# Designing a minibinder for the RimO TRAM domain

The target is the TRAM domain of ribosomal protein uS12 methylthiotransferase RimO from Rhodopseudomonas palustris.

Target sequence: KRKVGTRQQVIIDEAGPNGAKGRSKADAPQIDGHVYLSSRRPLRVGELVTAKIDRADAYDLHGTVAG

Starting binder sequence: HHYNFLIHVYLHQIVAKKASKKEIRNAAKNLVKDWVKMAKRDGASKKEIKEALRELLKEGLKEAKRFVKKGILDKKTAKIFEKALRKEVKKAMQ

Predicted complex (target, then binder):
Amino acid sequence: KRKVGTRQQVIIDEAGPNGAKGRSKADAPQIDGHVYLSSRRPLRVGELVTAKIDRADAYDLHGTVAG
Amino acid sequence: HHYNFLIHVYLHQIVAKKASKKEIRNAAKNLVKDWVKMAKRDGASKKEIKEALRELLKEGLKEAKRFVKKGILDKKTAKIFEKALRKEVKKAMQ
């Protein structure tokens, strides 16, 4: 999708030790579904992070937390 | 409970970095480790952790096949991941 290569602000809905699931702040969640993130640091539910989007499919975005 | 988002995180990581066989095996190992850590955080008993590991295997194989069907993941990479996941789940259940 056109969002690959962009940076998105993502609100964390579920957090694991090395990854998370969230939603883009810029878009309503229903538009693109979920954003799945890889992270070198633990994330917290409710945290707002900047992620570089490296892949998209029909429903979801995927990215890496930039810090 | 189901921590399927972790499966998605690791599969996309494998695709994004064009992971080697070794990196795919390491991703499977880390996925199992994270899955168990999440279950423990949520208060799972030893019996419940084993149940969660069986679910991880089931869901992990399902999602890898789904990624292949969608054209996100090639069949060879999926087979390496699936084999590695079976091995790591078996280790974790011992």
């Amino acid at each position: 999708k056109r969002k690959v290569g962009t940076r998105q602000q993502v609100i964390i809905d579920e957090a694991g030790p090395n990854g998370a699931k969230g939603r883009s702040k810029a878009d309503a969640p229903q538009i693109d579904g979920h954003v799945y993130l890889s992270s070198r640091r633990p994330l917290r539910v409710g945290e707002l992070v900047t992620a570089k989007i490296d892949r998209a499919d029909a429903y979801d975005l995927h990215g890496t937390v930039a810090g | 409970h189901h921590y399927n988002f972790l499966i998605h995180v690791y599969l996309h990581q494998i695709v994004a970095k064009k992971a080697s066989k070794k990196e795919i095996r390491n991703a499977a190992k880390n996925l199992v480790k994270d899955w168990v850590k999440m279950a423990k955080r949520d208060g799972a008993s030893k019996k419940e952790i084993k149940e969660a590991l069986r679910e991880l295997l089931k869901e992990g194989l399902k999602e890898a096949k789904r990624f292949v069907k969608k054209g996100i993941l090639d069949k060879k990479t999926a087979k390496i991941f699936e084999k590695a996941l079976r091995k790591e789940v078996k280790k974790a259940m011992q």

All structures and binding outcomes here come from computational prediction, not from measurement.

## Helices 2 and 3 of the binder

Would ordering Phe67Trp give a better predicted binder than the starting design?

Result: No, an equivalent one. In binder helix 3, Phe67 has no consistent contact with the target, whereas the larger tryptophan reaches target Arg55 and His62. Hydrogen bonds to target Asn18 and Asp54 appear elsewhere, but binder Val15, Lys37 and Ile72 lose contacts, so gains and losses may cancel. The starting design remains the running best.

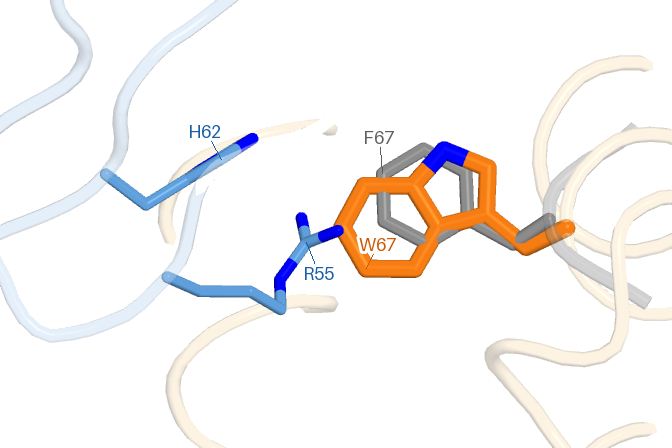
Phe67Trp beside target Arg55 and His62, with the old side chain gray, the new one orange and target residues blue. These views use one predicted model apiece and draw its polar contacts as dashes; a bond that most other predictions lack is treated as absent in the text.

Should Met38Leu be considered a downgrade from the running best?

Result: No, it is predicted to be essentially a lateral move, and it is not kept. Met38 in binder helix 2 lies against target Ala15, Gly16 and Pro17. Leucine loses Ala15 but covers the other two, which suggests that a shorter hydrophobic side chain can do much the same job.

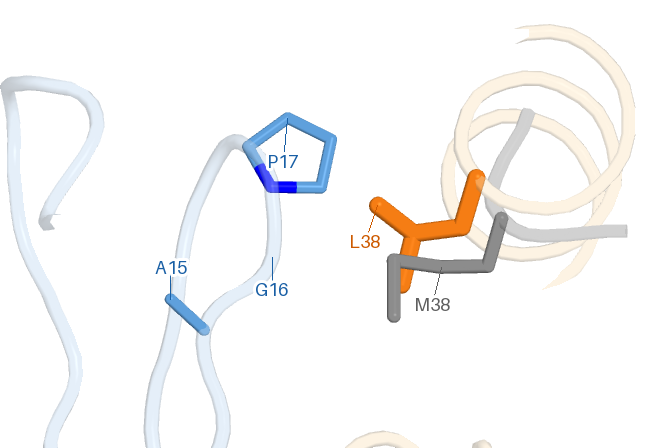
Met38Leu with target Ala15, Gly16 and Pro17.

## Helix 1 against the target's strands

How does Gln13Asn change binding to the target?

Result: It erodes predicted binding. Binder Gln13 only grazes target Ser38, yet with asparagine the complex cannot be modelled reliably. The substitution keeps the amide and shortens its reach by one carbon, but so light a contact does not readily explain the loss.

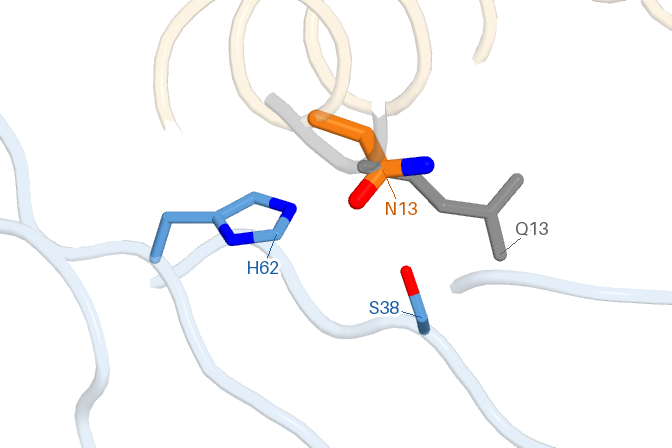
Gln13Asn with target Ser38 and His62.

True or false: would Val15Gln boost the binder's affinity for the target?

Result: False; predicted affinity goes down. Binder Val15 rests against target Arg55, and the longer, polar glutamine leaves the binder without a dependable placement. The Phe67Trp design loses that same contact at no net cost, so the contact alone is an incomplete explanation.

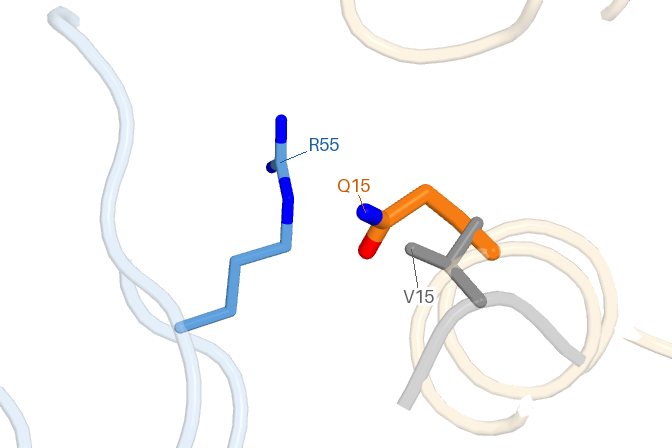
Val15Gln with target Arg55.

How would you characterise the binding outcome of Val9Ala?

Result: Impaired binding is predicted. Binder Val9 fits against target Gly19, Tyr36 and Leu37, and no convincing complex emerges with alanine. Removing two methyl groups probably leaves this largely nonpolar patch underfilled.

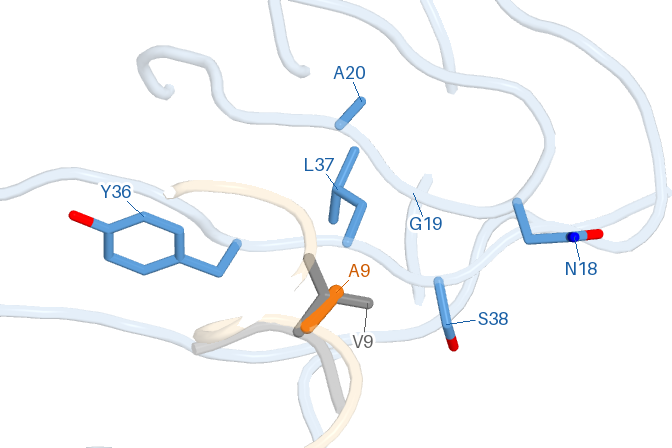
Val9Ala with target residues including Gly19, Tyr36 and Leu37.

## Across the binding face

How is the thermodynamic favourability of binding affected by Gln13Tyr + Ala16Gly + Asp34Asn + Met38Leu?

Result: It is predicted to fall sharply. In the running best, binder Ala16 touches target Arg55, and binder Asp34 hydrogen-bonds to target Asn18. The new design has no trustworthy bound structure. Glycine may loosen helix 1, asparagine removes a charge, and tyrosine adds bulk near target Ser38. Met38Leu is neutral alone, but the blame cannot be assigned further.

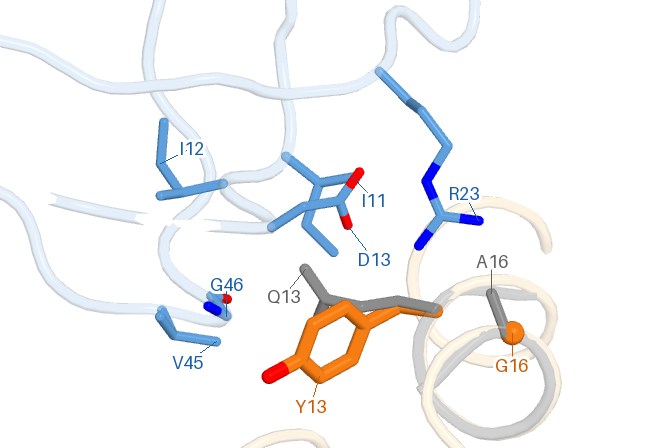
Gln13Tyr and Ala16Gly, with the old binder laid onto the new pose, near target Ile11, Ile12, Asp13 and Arg23.

Would ordering His12Gln + Gln13Asn + Val15Trp + Ile72Asp give a better binder than the running best?

Result: No, a worse one is predicted. Binder His12 originally hydrogen-bonds to target Arg55 and leans on target His62, while binder Val15 and Ile72 meet target Arg55 and Asp57, respectively. After the substitutions, the binder's placement is uncertain. Binder Asp72 might repel target Asp57, although Gln13Asn is already harmful by itself.

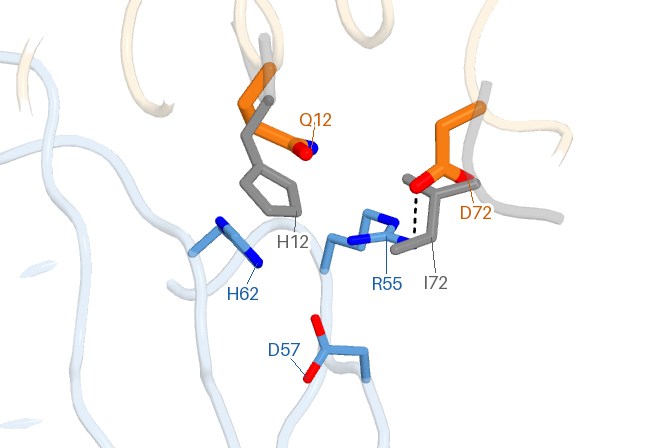
His12Gln and Ile72Asp with target Arg55, Asp57 and His62.

## The loop after helix 3

Should Leu73Ile be considered a downgrade from the running best?

Result: No, the prediction is about level. Neither isomer makes a lasting target contact from this binder loop, which fits the lack of effect. Elsewhere, binder His12 gains a hydrogen bond to target Asp54, and binder Ile72 leaves target Asp57. The substitution is not carried forward.

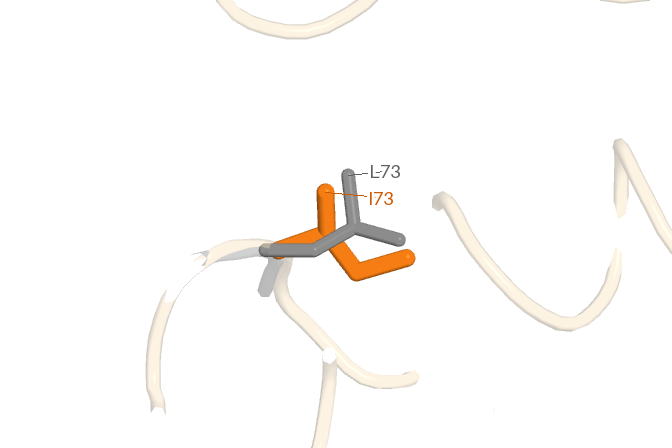
Leu73Ile, with no target residue close enough to be drawn.

## Around target Tyr36, Arg55 and His62

Briefly, how does His8Gln change binding?

Result: It weakens modelled binding. The ring of binder His8 sits against target Tyr36, and the glutamine design finds no well-defined binding mode. A flexible, polar amide may be a poorer partner for that aromatic surface.

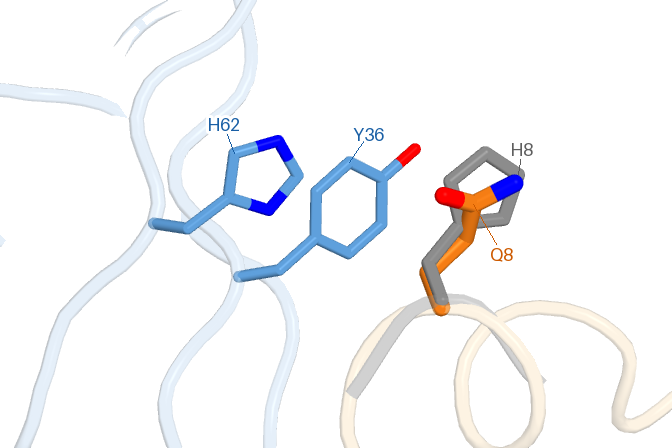
His8Gln with target Tyr36 and His62.

True or false: would Phe5Lys + His8Phe + Ala16Ser + Lys37Tyr boost affinity?

Result: False; computed affinity drops steeply. Binder Phe5 normally spans target Glu14, Ala15, Gly16, Ala20, Lys21 and Tyr36, and this design yields no credible complex. Trading that broadly packed ring for a charged chain is a plausible cause. However, the other substitutions alter the partners of target Tyr36, Arg55 and Pro17, and none is isolated.

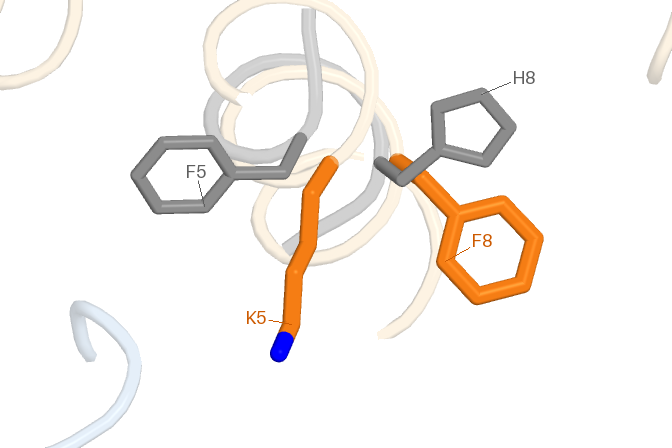
Phe5Lys and His8Phe, with the old binder laid onto the new pose and no target residue near enough to draw.

How would you characterise the outcome of His8Glu + His12Tyr + Lys37Ile + Lys70Tyr?

Result: Severely impaired binding is predicted, with no reliable docking arrangement. Glutamate puts a charge where binder His8 meets target Tyr36, and tyrosine may be too large to preserve the hydrogen bond between binder position 12 and target Arg55. The replaced lysines, one on target Pro17 and the other just brushing target Tyr59, could also matter.

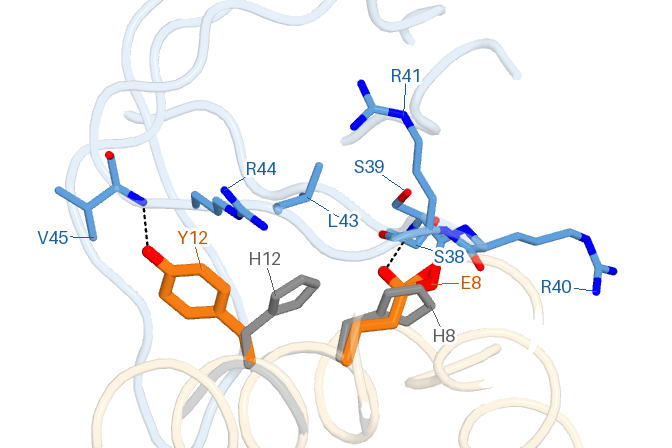
His12Tyr and His8Glu, with the old binder laid onto the new pose, near target Ser38, Ser39, Arg40 and Arg41.

How is the favourability of binding affected by His1Gly + His12Asn + Lys37Val + Phe67Trp?

Result: It rises greatly in the prediction, and this design becomes the running best. Binder Asn12 hydrogen-bonds to both target Asp54 and Arg55 while staying against target His62. An amide suits this pair because it can donate to an acid and accept from arginine.

Binder Val37 keeps the contact with target Pro17 using a compact, nonpolar side chain, and binder Trp67 adds packing against target Arg55 and His62. Binder position 1 has no persistent contact before or after. Elsewhere, binder Gln13 gains a hydrogen bond to target Ser38, while binder Val15 and Ile72 lose contacts. Phe67Trp is neutral alone, and the credit belongs to the combination.

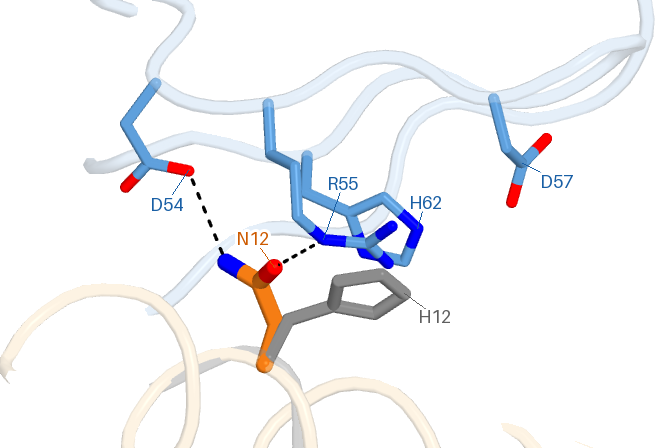
His12Asn with target Asp54, Arg55, Asp57 and His62.

Would ordering the reversion Asn12His give a better binder than the new running best?

Result: No, a slightly worse one is predicted. Histidine keeps the hydrogen bond to target Asp54 but only rests against target Arg55, which also loses its contact with binder Trp67. Asn12 stays and appears to help modestly. The small penalty implies that the other three substitutions together supply much of the preceding gain.

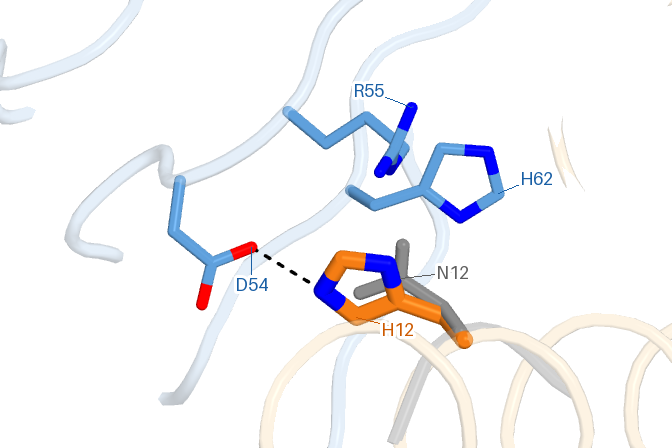
Asn12His with target Asp54, Arg55 and His62.

## The target's Pro17 loop and neighbouring strands

Should Arg41Trp be considered a downgrade from the running best?

Result: Yes, it is a predicted downgrade. Arg41 in binder helix 2 only skims target Ala15, Gly16 and Pro17, whereas tryptophan presses against the latter two. Meanwhile, binder Phe5 and Met38 lose target Gly16, and binder Asn12 loses its hydrogen bond to target Asp54. The bulky ring seems to gain its contacts by displacing more useful ones.

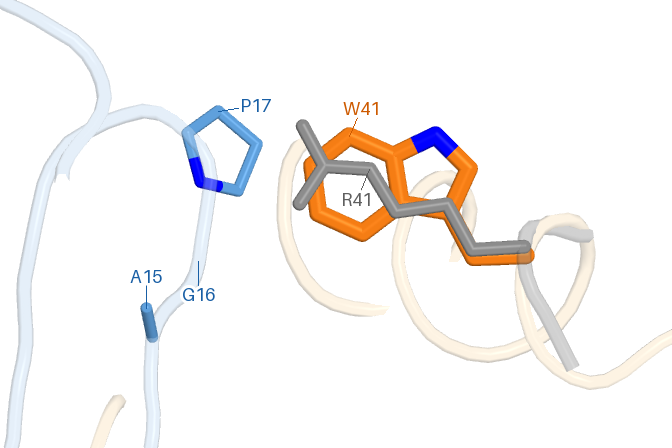
Arg41Trp with target Ala15, Gly16 and Pro17.

What does His8Met do to binding?

Result: It leaves predicted binding as is, and it is not adopted. Methionine takes over the contact with target Tyr36, suggesting that a nonpolar chain can stand in for the ring. Binder Gln13 loses its hydrogen bond to target Ser38 with no evident net cost.

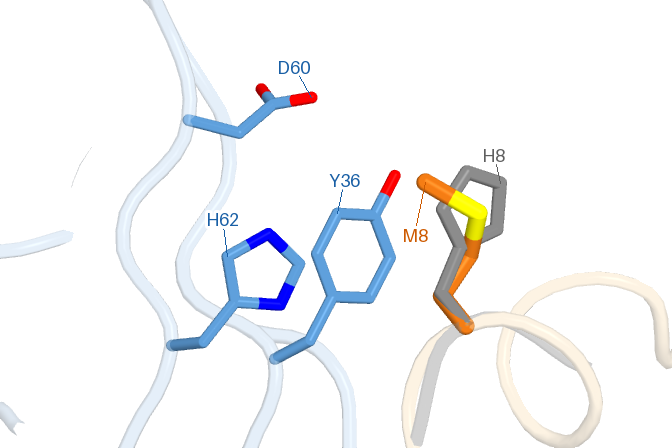
His8Met with target Tyr36, Asp60 and His62.

True or false: would Asp34Lys raise the binder's affinity?

Result: False; expected affinity falls a long way. Binder Asp34 nestles against target Pro17 and Asn18 and hydrogen-bonds to the latter. With lysine, no reliable complex is found. The longer, oppositely charged side chain cannot accept a hydrogen bond, so it probably undoes the attachment to this loop.

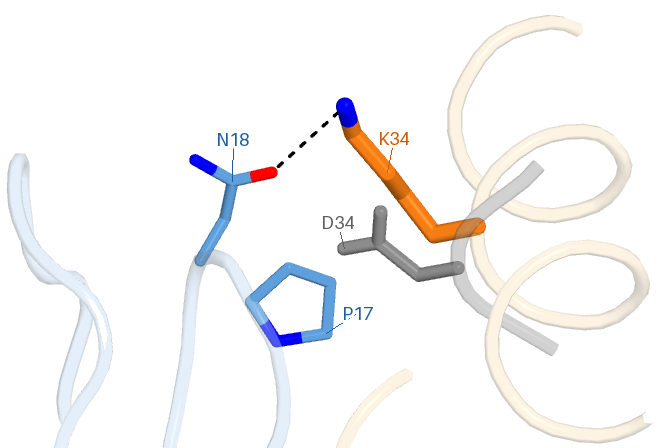
Asp34Lys with target Pro17 and Asn18.

## The strand surface from target Tyr36 to His62

How would you characterise the outcome of His8Pro + Asn12His + Gln13Lys + Trp67Ser?

Result: Binding is predicted to be greatly impaired. Binder Pro8 still touches target Tyr36, but proline tends to distort a helix. Binder His12 and Lys13 remain in contact, yet the hydrogen bonds to target Asp54, Arg55 and Ser38 are gone. The small binder Ser67 also gives up the packing against target Arg55 and His62. These losses may add up, and only Asn12His has been isolated, with a slight penalty.

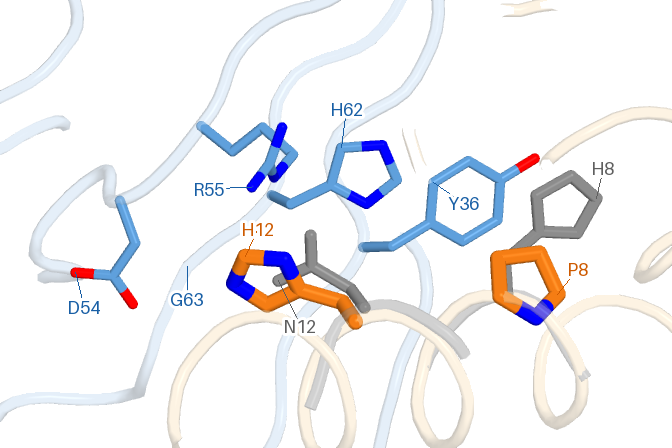
Asn12His and His8Pro with target Tyr36, Asp54, Arg55 and His62.

How is the thermodynamic favourability of binding affected by His8Val?

Result: It goes up slightly in the prediction, and Val8 joins the running best. Like histidine, valine lies against target Tyr36, while the hydrogen bond from binder Gln13 to target Ser38 disappears. With glutamine worse and methionine level, a reasonable inference is that this site prefers a side chain that is both nonpolar and compact.

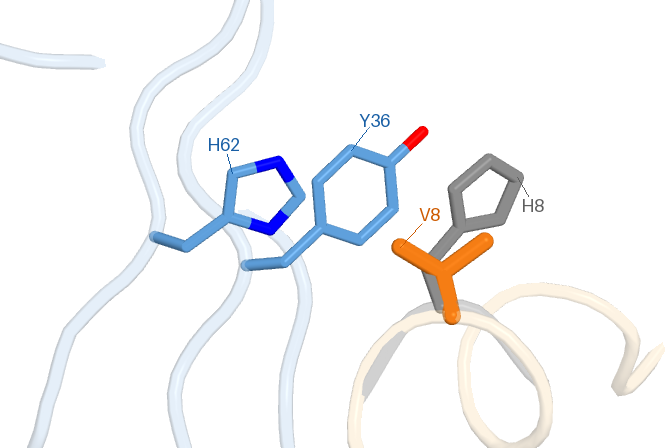
His8Val with target Tyr36 and His62.

Would ordering Val9Ile give a better binder than the running best?

Result: Yes, a slightly better one is predicted, and the substitution is kept. Isoleucine retains valine's contacts with target Gly19, Leu37 and Ser38 and also reaches target Ala20. Its extra carbon probably fills the patch more completely, consistent with the loss seen for alanine.

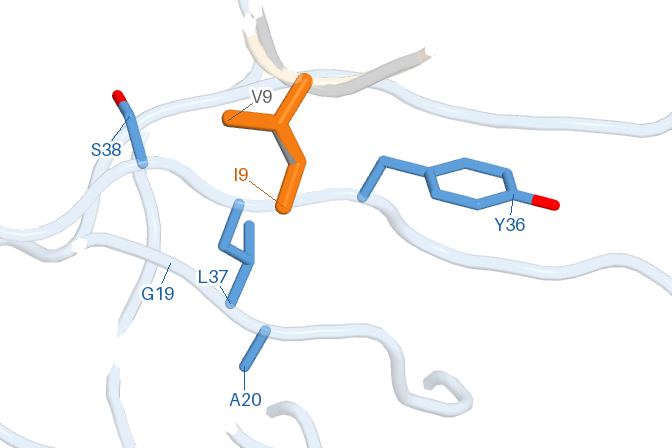
Val9Ile with target Gly19, Ala20, Tyr36, Leu37 and Ser38.

## The interface as a whole

The overall best design carries His1Gly + His8Val + Val9Ile + His12Asn + Lys37Val + Phe67Trp. It is predicted to bind far better than the start, although its modelled interface is only moderately confident.

Final binder sequence: GHYNFLIVIYLNQIVAKKASKKEIRNAAKNLVKDWVVMAKRDGASKKEIKEALRELLKEGLKEAKRWVKKGILDKKTAKIFEKALRKEVKKAMQ

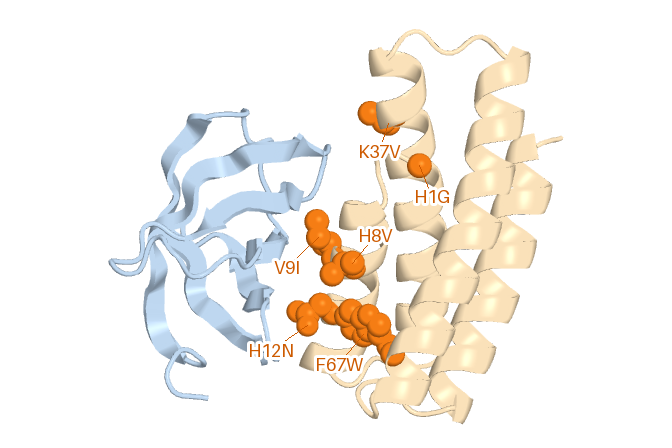
The whole final complex, with the target pale blue, the binder pale orange and side chains that differ from the start as orange spheres.

In binder helix 1, the predictions favor nonpolar packing next to a short polar side chain. Binder Phe5 covers a broad patch, though it is never varied alone. Compact valine at position 8 suits target Tyr36, isoleucine at 9 fills the space by target Gly19 and Ala20, and asparagine at 12 bridges target Asp54 and Arg55. Binder Gln13 and Val15 are worth retaining, although their contacts do not show why.

In binder helix 2, the favored arrangement has Asp34 hydrogen-bonding to target Asn18, with nonpolar side chains at 37 and 38 against target Pro17. Methionine and leucine serve about equally at 38. From helix 3, binder Trp67 meets target Arg55. Both Val37 and Trp67 are supported only as part of a combination.

The predictions argue against shrinking binder positions 9 or 13, placing glutamine at 8 or 15, putting lysine at 34, or crowding the target's Pro17 loop with tryptophan at 41. Proline and glycine within helix 1 are also suspect, though they appear only alongside other substitutions.